Shaping a minibinder against a bacterial oxidoreductase

The target is a predicted oxidoreductase from Sphingopyxis panaciterrulae that resembles aryl-alcohol dehydrogenases. Its binding site combines the edge of a beta sheet with neighbouring helices and loops.

The target sequence, which may be one domain of the protein: MPAWVVSRAQTFADLRGLVPITAMQLEYSLVQRSIEREHLPLSRAHNIGVMAWSPLAGGILTGKYTRGGSGNGTKRMDSMQLQPLDERNRRIAGALDAIADSLGATSGQVALAWMMSRGVIPIVGATNPEQLSENLAATAIRLDEKTLAALDTESAFDAGHPYGMLEWDMPIALGYGGMFDQIDIPLFPGRR

The starting minibinder, 63 residues long: MEEPKYKELKLSFKTPDGLRGLLVVQKSDDDEGFDDETIEEFVEIAVDLLSKLSATFTIEIIR

The binder's second strand pairs with the target's backbone at Pro122, Val124 and Ala126, while its helix lies along the target from Asn128 to Ala140. All structures and binding outcomes here come from computation, not measurement. Each trial modifies the working design, meaning the best one so far.

Q: What happens when binder aspartate 17 changes to glutamate and leucine 22 to phenylalanine?

A: Predicted binding is weaker, so the starting design stays. Asp17 forms a salt bridge with target Arg142, while Leu22 pairs with the target strand and touches its Ile123. The variant cannot be placed reliably, and this trial does not separate the two changes.

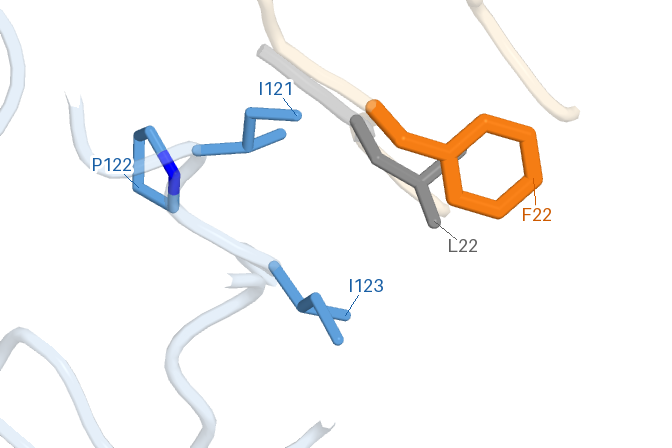
Leucine 22 to phenylalanine, laid onto the earlier pose, with the old side chain gray, the new one orange and target Ile121, Pro122 and Ile123 blue. The close-ups each come from a single predicted structure, whose polar contacts are dashed; some don't hold up in repeat predictions, and the text doesn't count them.

Q: How about binder leucine 11 to methionine with phenylalanine 42 to valine?

A: The pair scores below the working design and is dropped. Originally, Leu11 rests against target Leu136, and Phe42 against target Asn128, Pro129 and Leu132. Either change might loosen this packing, but the variant's position is too uncertain to tell.

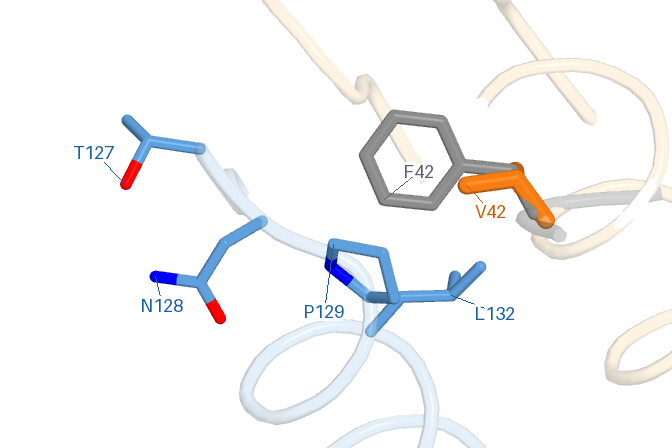
Phenylalanine 42 to valine, beside target Asn128, Pro129 and Leu132.

Q: What does binder aspartate 17 to glutamate do alone?

A: The modelled interface deteriorates, and Asp17 stays. Glutamate keeps the negative charge that suits target Arg142 but adds a carbon to its reach. With no dependable model of the complex, the contacts cannot explain the loss.

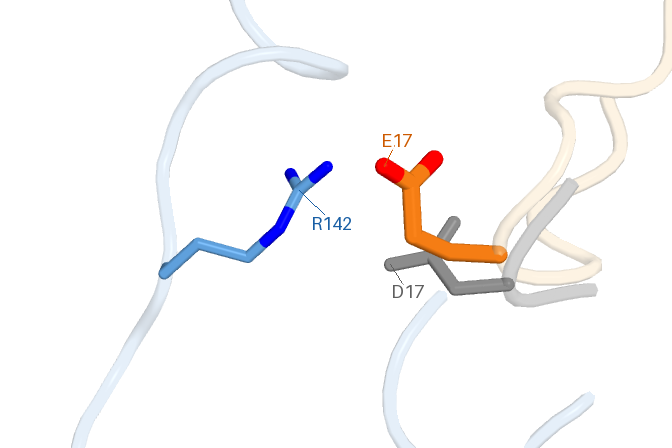
Aspartate 17 to glutamate, near target Arg142.

Q: And binder aspartate 17 to glycine with phenylalanine 42 to proline?

A: This variant scores below the working design and is set aside. Its placement is uncertain, but chemistry suggests possible causes: glycine cannot form the salt bridge to target Arg142, and proline may distort the helix where it meets target Pro129.

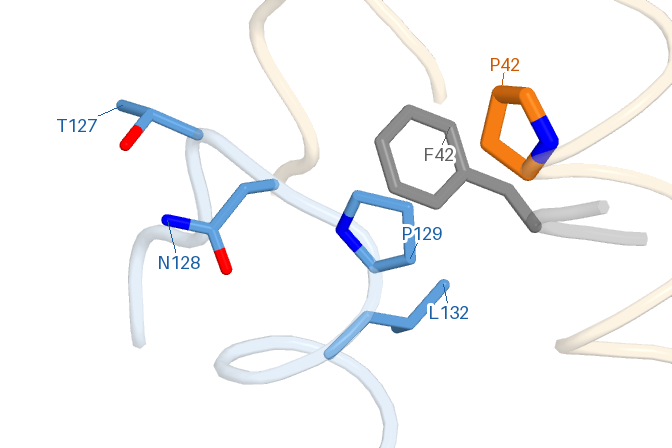
Phenylalanine 42 to proline, with target Asn128, Pro129 and Leu132.

Q: What if binder phenylalanine 42 changes to tyrosine?

A: Predicted binding is about the same, so the change is not kept. Tyr42 still meets target Asn128 and Pro129 but loses Leu132. Its added hydroxyl brings no apparent benefit.

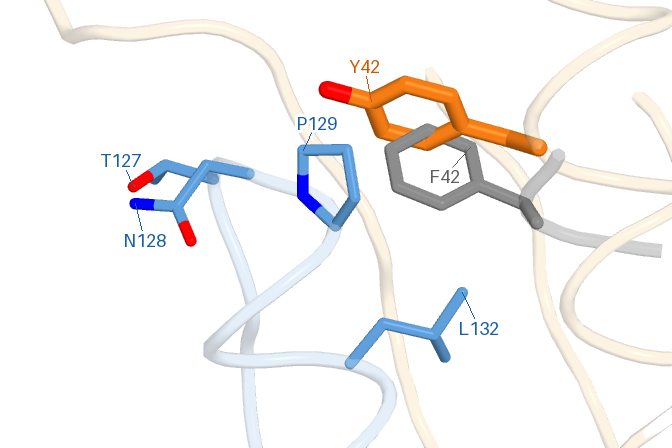
Phenylalanine 42 to tyrosine, alongside target Asn128, Pro129 and Leu132.

Q: What comes of changing binder leucine 19 to arginine?

A: Predicted binding is far stronger, and this becomes the working design. Leu19, on the second strand, lies against target Met116 and Arg142. Arg19 keeps those contacts and adds hydrogen bonds to the target backbone at Ala113, Thr139 and Ile141.

Arginine's long side chain ends in several hydrogen-bond donors, a good match for the carbonyl oxygens often left exposed where a helix ends. These bonds probably outweigh the cost of bringing a positive charge close to target Arg142.

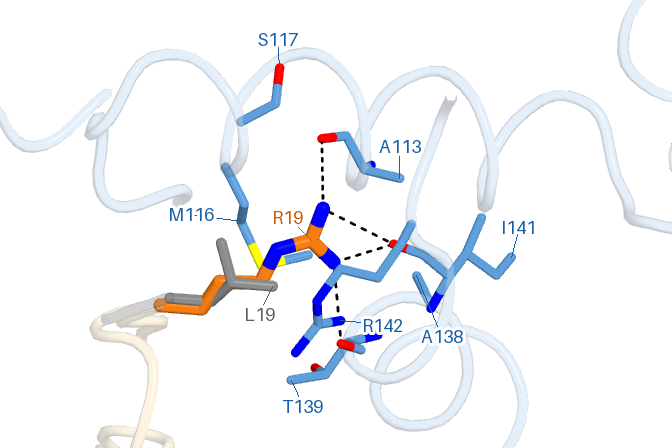
Leucine 19 to arginine, among target Ala113, Met116, Thr139, Ile141 and Arg142.

Q: Next door, what about binder arginine 20 to tryptophan?

A: It scores far below the working design and is discarded. Arg20 leans on target Ile121, and the tryptophan variant has no trustworthy placement. A broad, rigid ring may not fit where a flexible chain does.

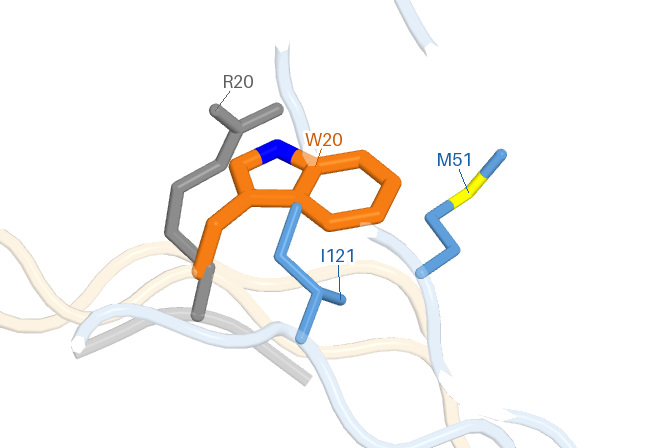
Arginine 20 to tryptophan, laid onto the earlier pose, near target Met51 and Ile121.

Q: What follows from binder valine 24 to glutamine with serine 28 to alanine?

A: The modelled interface improves, and both changes carry forward. Gln24 retains the backbone hydrogen bonds to target Val124 and Ala126 and adds contact with target Ile123. Ala28 settles against target Thr127, which serine only grazed.

Elsewhere, binder Leu22 gains target Met51 and Ile121, while binder Leu23 loses target Leu132 and Asn135. The strand seems to sit differently, though neither change can take the credit alone.

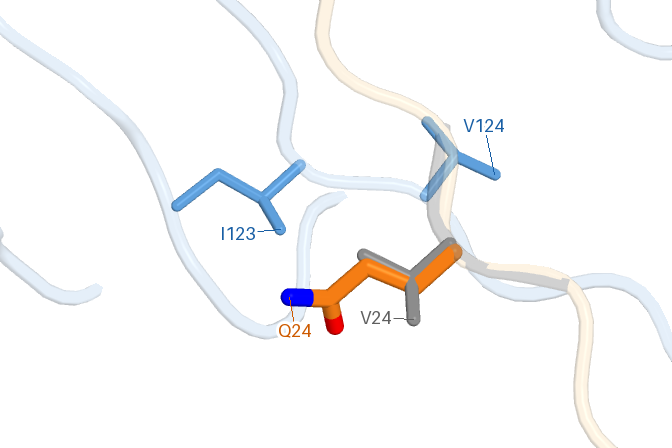
Valine 24 to glutamine, beside target Ile123 and Val124.

Q: How does binder phenylalanine 42 to leucine fare?

A: It scores above the working design and is adopted. Leu42 gives up target Asn128 but holds Pro129 and Leu132, and binder Leu23 regains target Leu132. Leucine may fill this hydrophobic spot while leaving its neighbours more room than an aromatic ring does. It also suits helices better than valine or proline, though neither was tried alone.

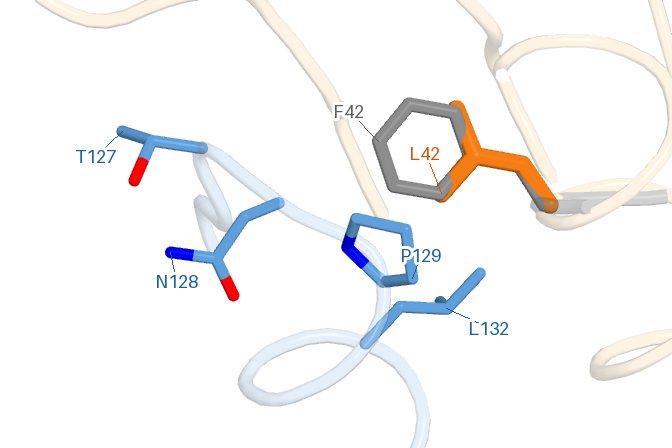
Phenylalanine 42 to leucine, with target Asn128, Pro129 and Leu132.

Q: One helical turn along, what about binder isoleucine 45 to valine?

A: The two score about level, and Ile45 stays. The shorter valine loses target Pro129 but keeps Leu132 and Ser133, suggesting that the extra reach matters little.

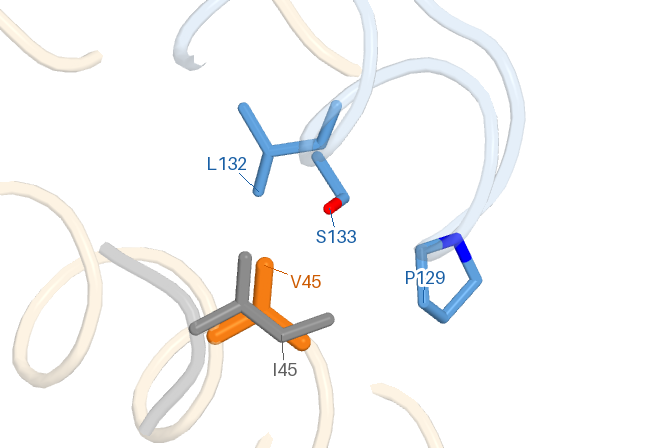
Isoleucine 45 to valine, near target Pro129, Leu132 and Ser133.

Q: What is the effect of binder phenylalanine 34 to leucine?

A: Predicted binding hardly moves, so Phe34 remains. Its ring reaches from a loop to target Thr127, whereas leucine makes no lasting contact. Binder Leu23 picks up target Asn135, so the loop contact may be either minor or compensated.

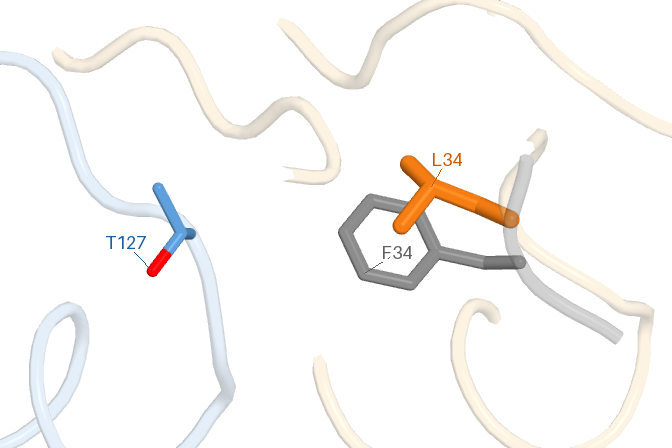
Phenylalanine 34 to leucine, beside target Thr127.

Q: And binder alanine 46 to serine?

A: The modelled interface is essentially unchanged, and Ala46 is retained. Alanine just brushes target Leu136, and serine just brushes target Leu132 and Leu136. So little contact probably leaves the hydroxyl little to affect.

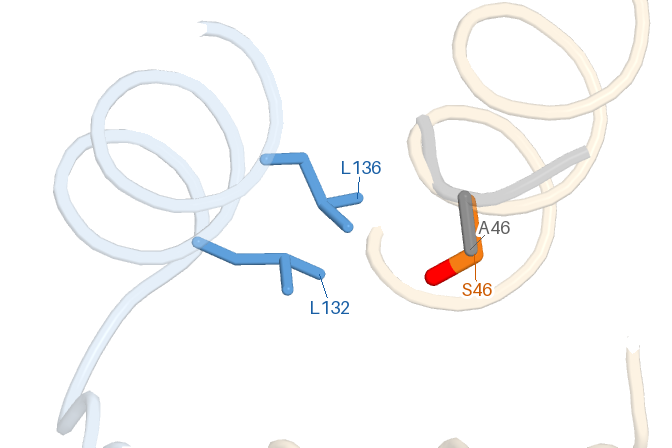
Alanine 46 to serine, near target Leu132 and Leu136.

Q: What happens with binder glutamine 24 to isoleucine and valine 25 to alanine?

A: The pair scores about the same and is not kept. Ile24 loses target Ile123 but preserves the backbone bonds to target Val124 and Ala126. Val25 sits against target Ala126 and Leu132, while Ala25 only skims the former, and binder Leu22 loses target Met51. Some side-chain packing appears dispensable while the strands stay paired.

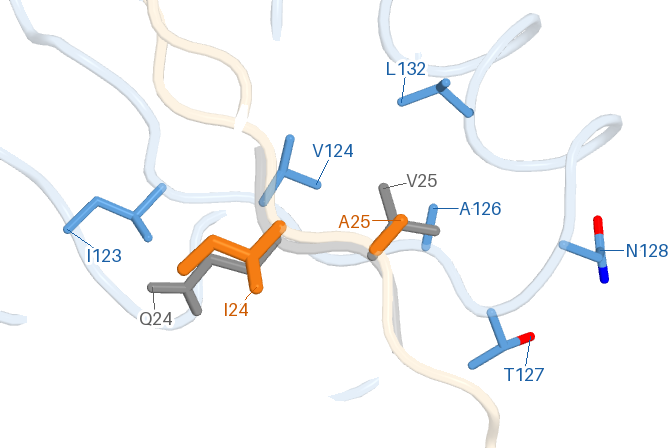
Glutamine 24 to isoleucine and valine 25 to alanine, with target Ile123, Val124, Ala126 and Leu132.

Q: What about binder valine 25 to glutamate with glutamine 26 to leucine?

A: Predicted binding is far weaker, and both are rejected. Glu25 scarcely reaches target Gly125 and Ala126, and Leu26 has no stable contact. Binder positions 24 and 26 both lose their backbone bonds to target Ala126. Binder Leu22 also loses target Met51, and binder Leu23 trades target Leu136 for Gly125.

This end of the strand appears to peel away. A charge facing hydrophobic target Leu132 is a plausible cause, but the trial does not isolate it.

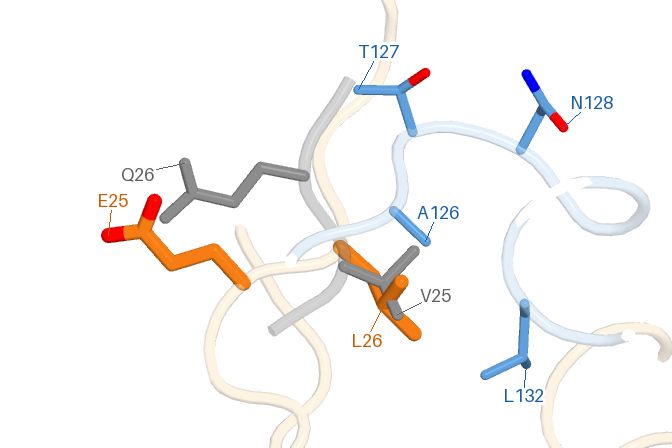
Valine 25 to glutamate and glutamine 26 to leucine, with target Ala126, Thr127, Asn128 and Leu132.

Q: How does binder leucine 22 to tyrosine compare?

A: It scores on a par with the working design, which keeps Leu22. Both residues touch target Met51, Ile121 and Ile123 and bond to the backbone of target Pro122 and Val124. The ring seems to fit without adding anything.

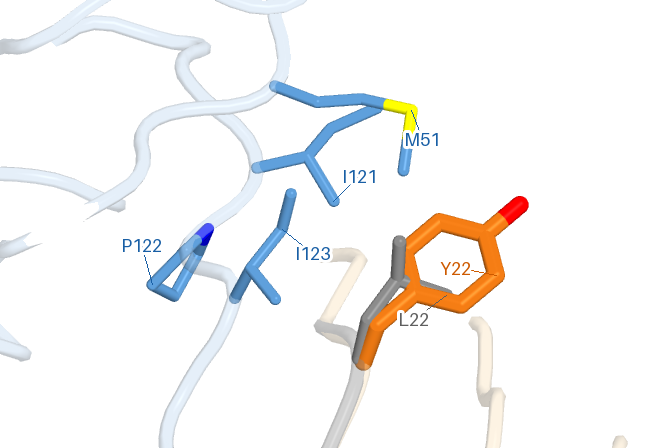
Leucine 22 to tyrosine, among target Met51, Ile121, Pro122 and Ile123.

Q: What does binder aspartate 17 to glutamate do in the current working design?

A: This time predicted binding holds steady, and Asp17 stays. Glu17 keeps the salt bridge to target Arg142, and binder Arg19 gains packing against target Thr139. The same change hurt the starting design, so the changes adopted since, perhaps nearby Arg19, may make this loop more tolerant.

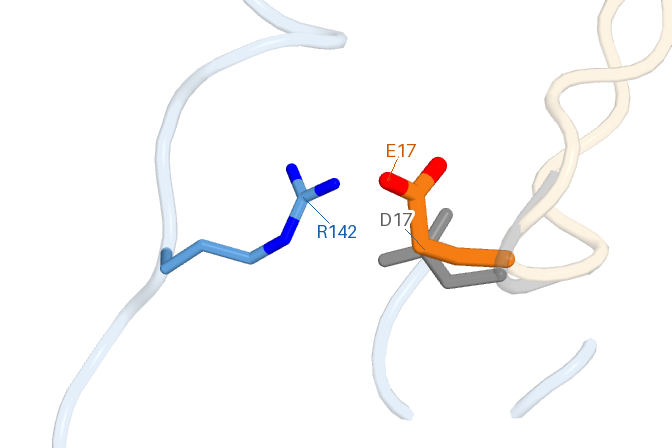
Aspartate 17 to glutamate, beside target Arg142.

Q: What if binder leucine 49 changes to phenylalanine?

A: The modelled interface neither improves nor deteriorates appreciably, so Leu49 remains. Phe49 keeps target Leu136 and exchanges Ser133 for Ala137. Meanwhile, binder Phe13 loses target Leu136, and binder Leu53 loses target Thr139 and Ala140. The larger side chain may gain its place at its neighbours' expense.

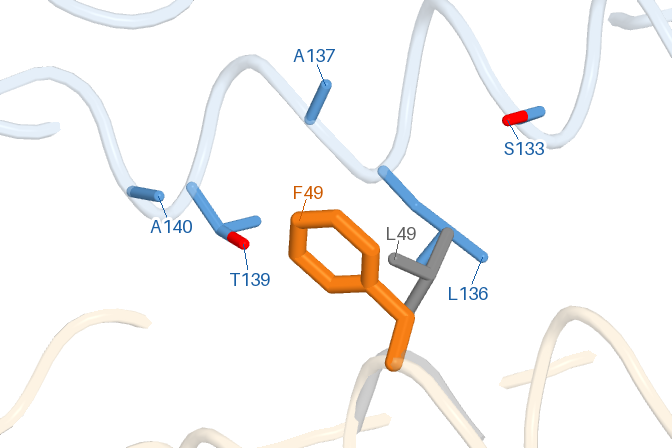
Leucine 49 to phenylalanine, with target Ser133, Leu136, Ala137, Thr139 and Ala140.

The best design carries leucine 19 to arginine, valine 24 to glutamine, serine 28 to alanine and phenylalanine 42 to leucine. It scores far above the start, and its interface is predicted with confidence.

Its sequence: MEEPKYKELKLSFKTPDGRRGLLQVQKADDDEGFDDETIEELVEIAVDLLSKLSATFTIEIIR

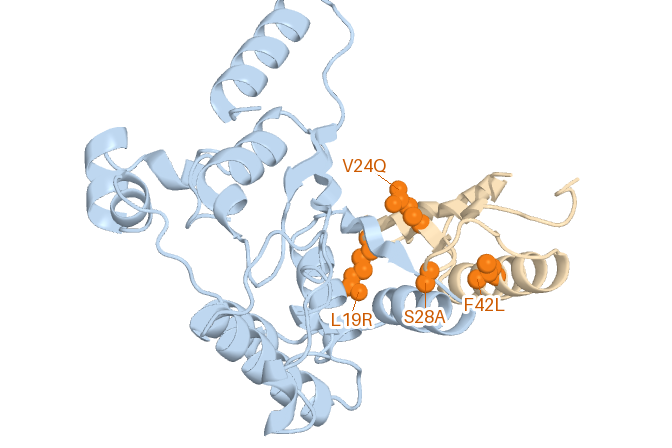
The final complex, with the target pale blue, the binder pale orange and the changed side chains as orange spheres.

For this target, the predictions favor a binder strand whose positions 22, 24 and 26 pair with the backbone of target Pro122, Val124 and Ala126. Leucine or tyrosine serves at binder position 22, and Gln24 with Ala28 is favored as a pair. The largest predicted gain comes from binder Arg19, which in the final model donates hydrogen bonds to the backbone of target Thr139 and Ile141. An acidic residue at binder position 17 complements target Arg142 nearby.

Over target Pro129, Leu132 and Leu136, the predictions favor a hydrophobic face, supplied by binder Leu11, Phe13, Leu23, Val25, Leu42, Ile45, Leu49 and Leu50, with leucine preferred to an aromatic ring at 42. They disfavor tryptophan at binder position 20, and glutamate at 25 combined with leucine at 26, which costs the backbone bonds to target Ala126. Valine and proline at 42 deserve caution, although each was tried only alongside another change.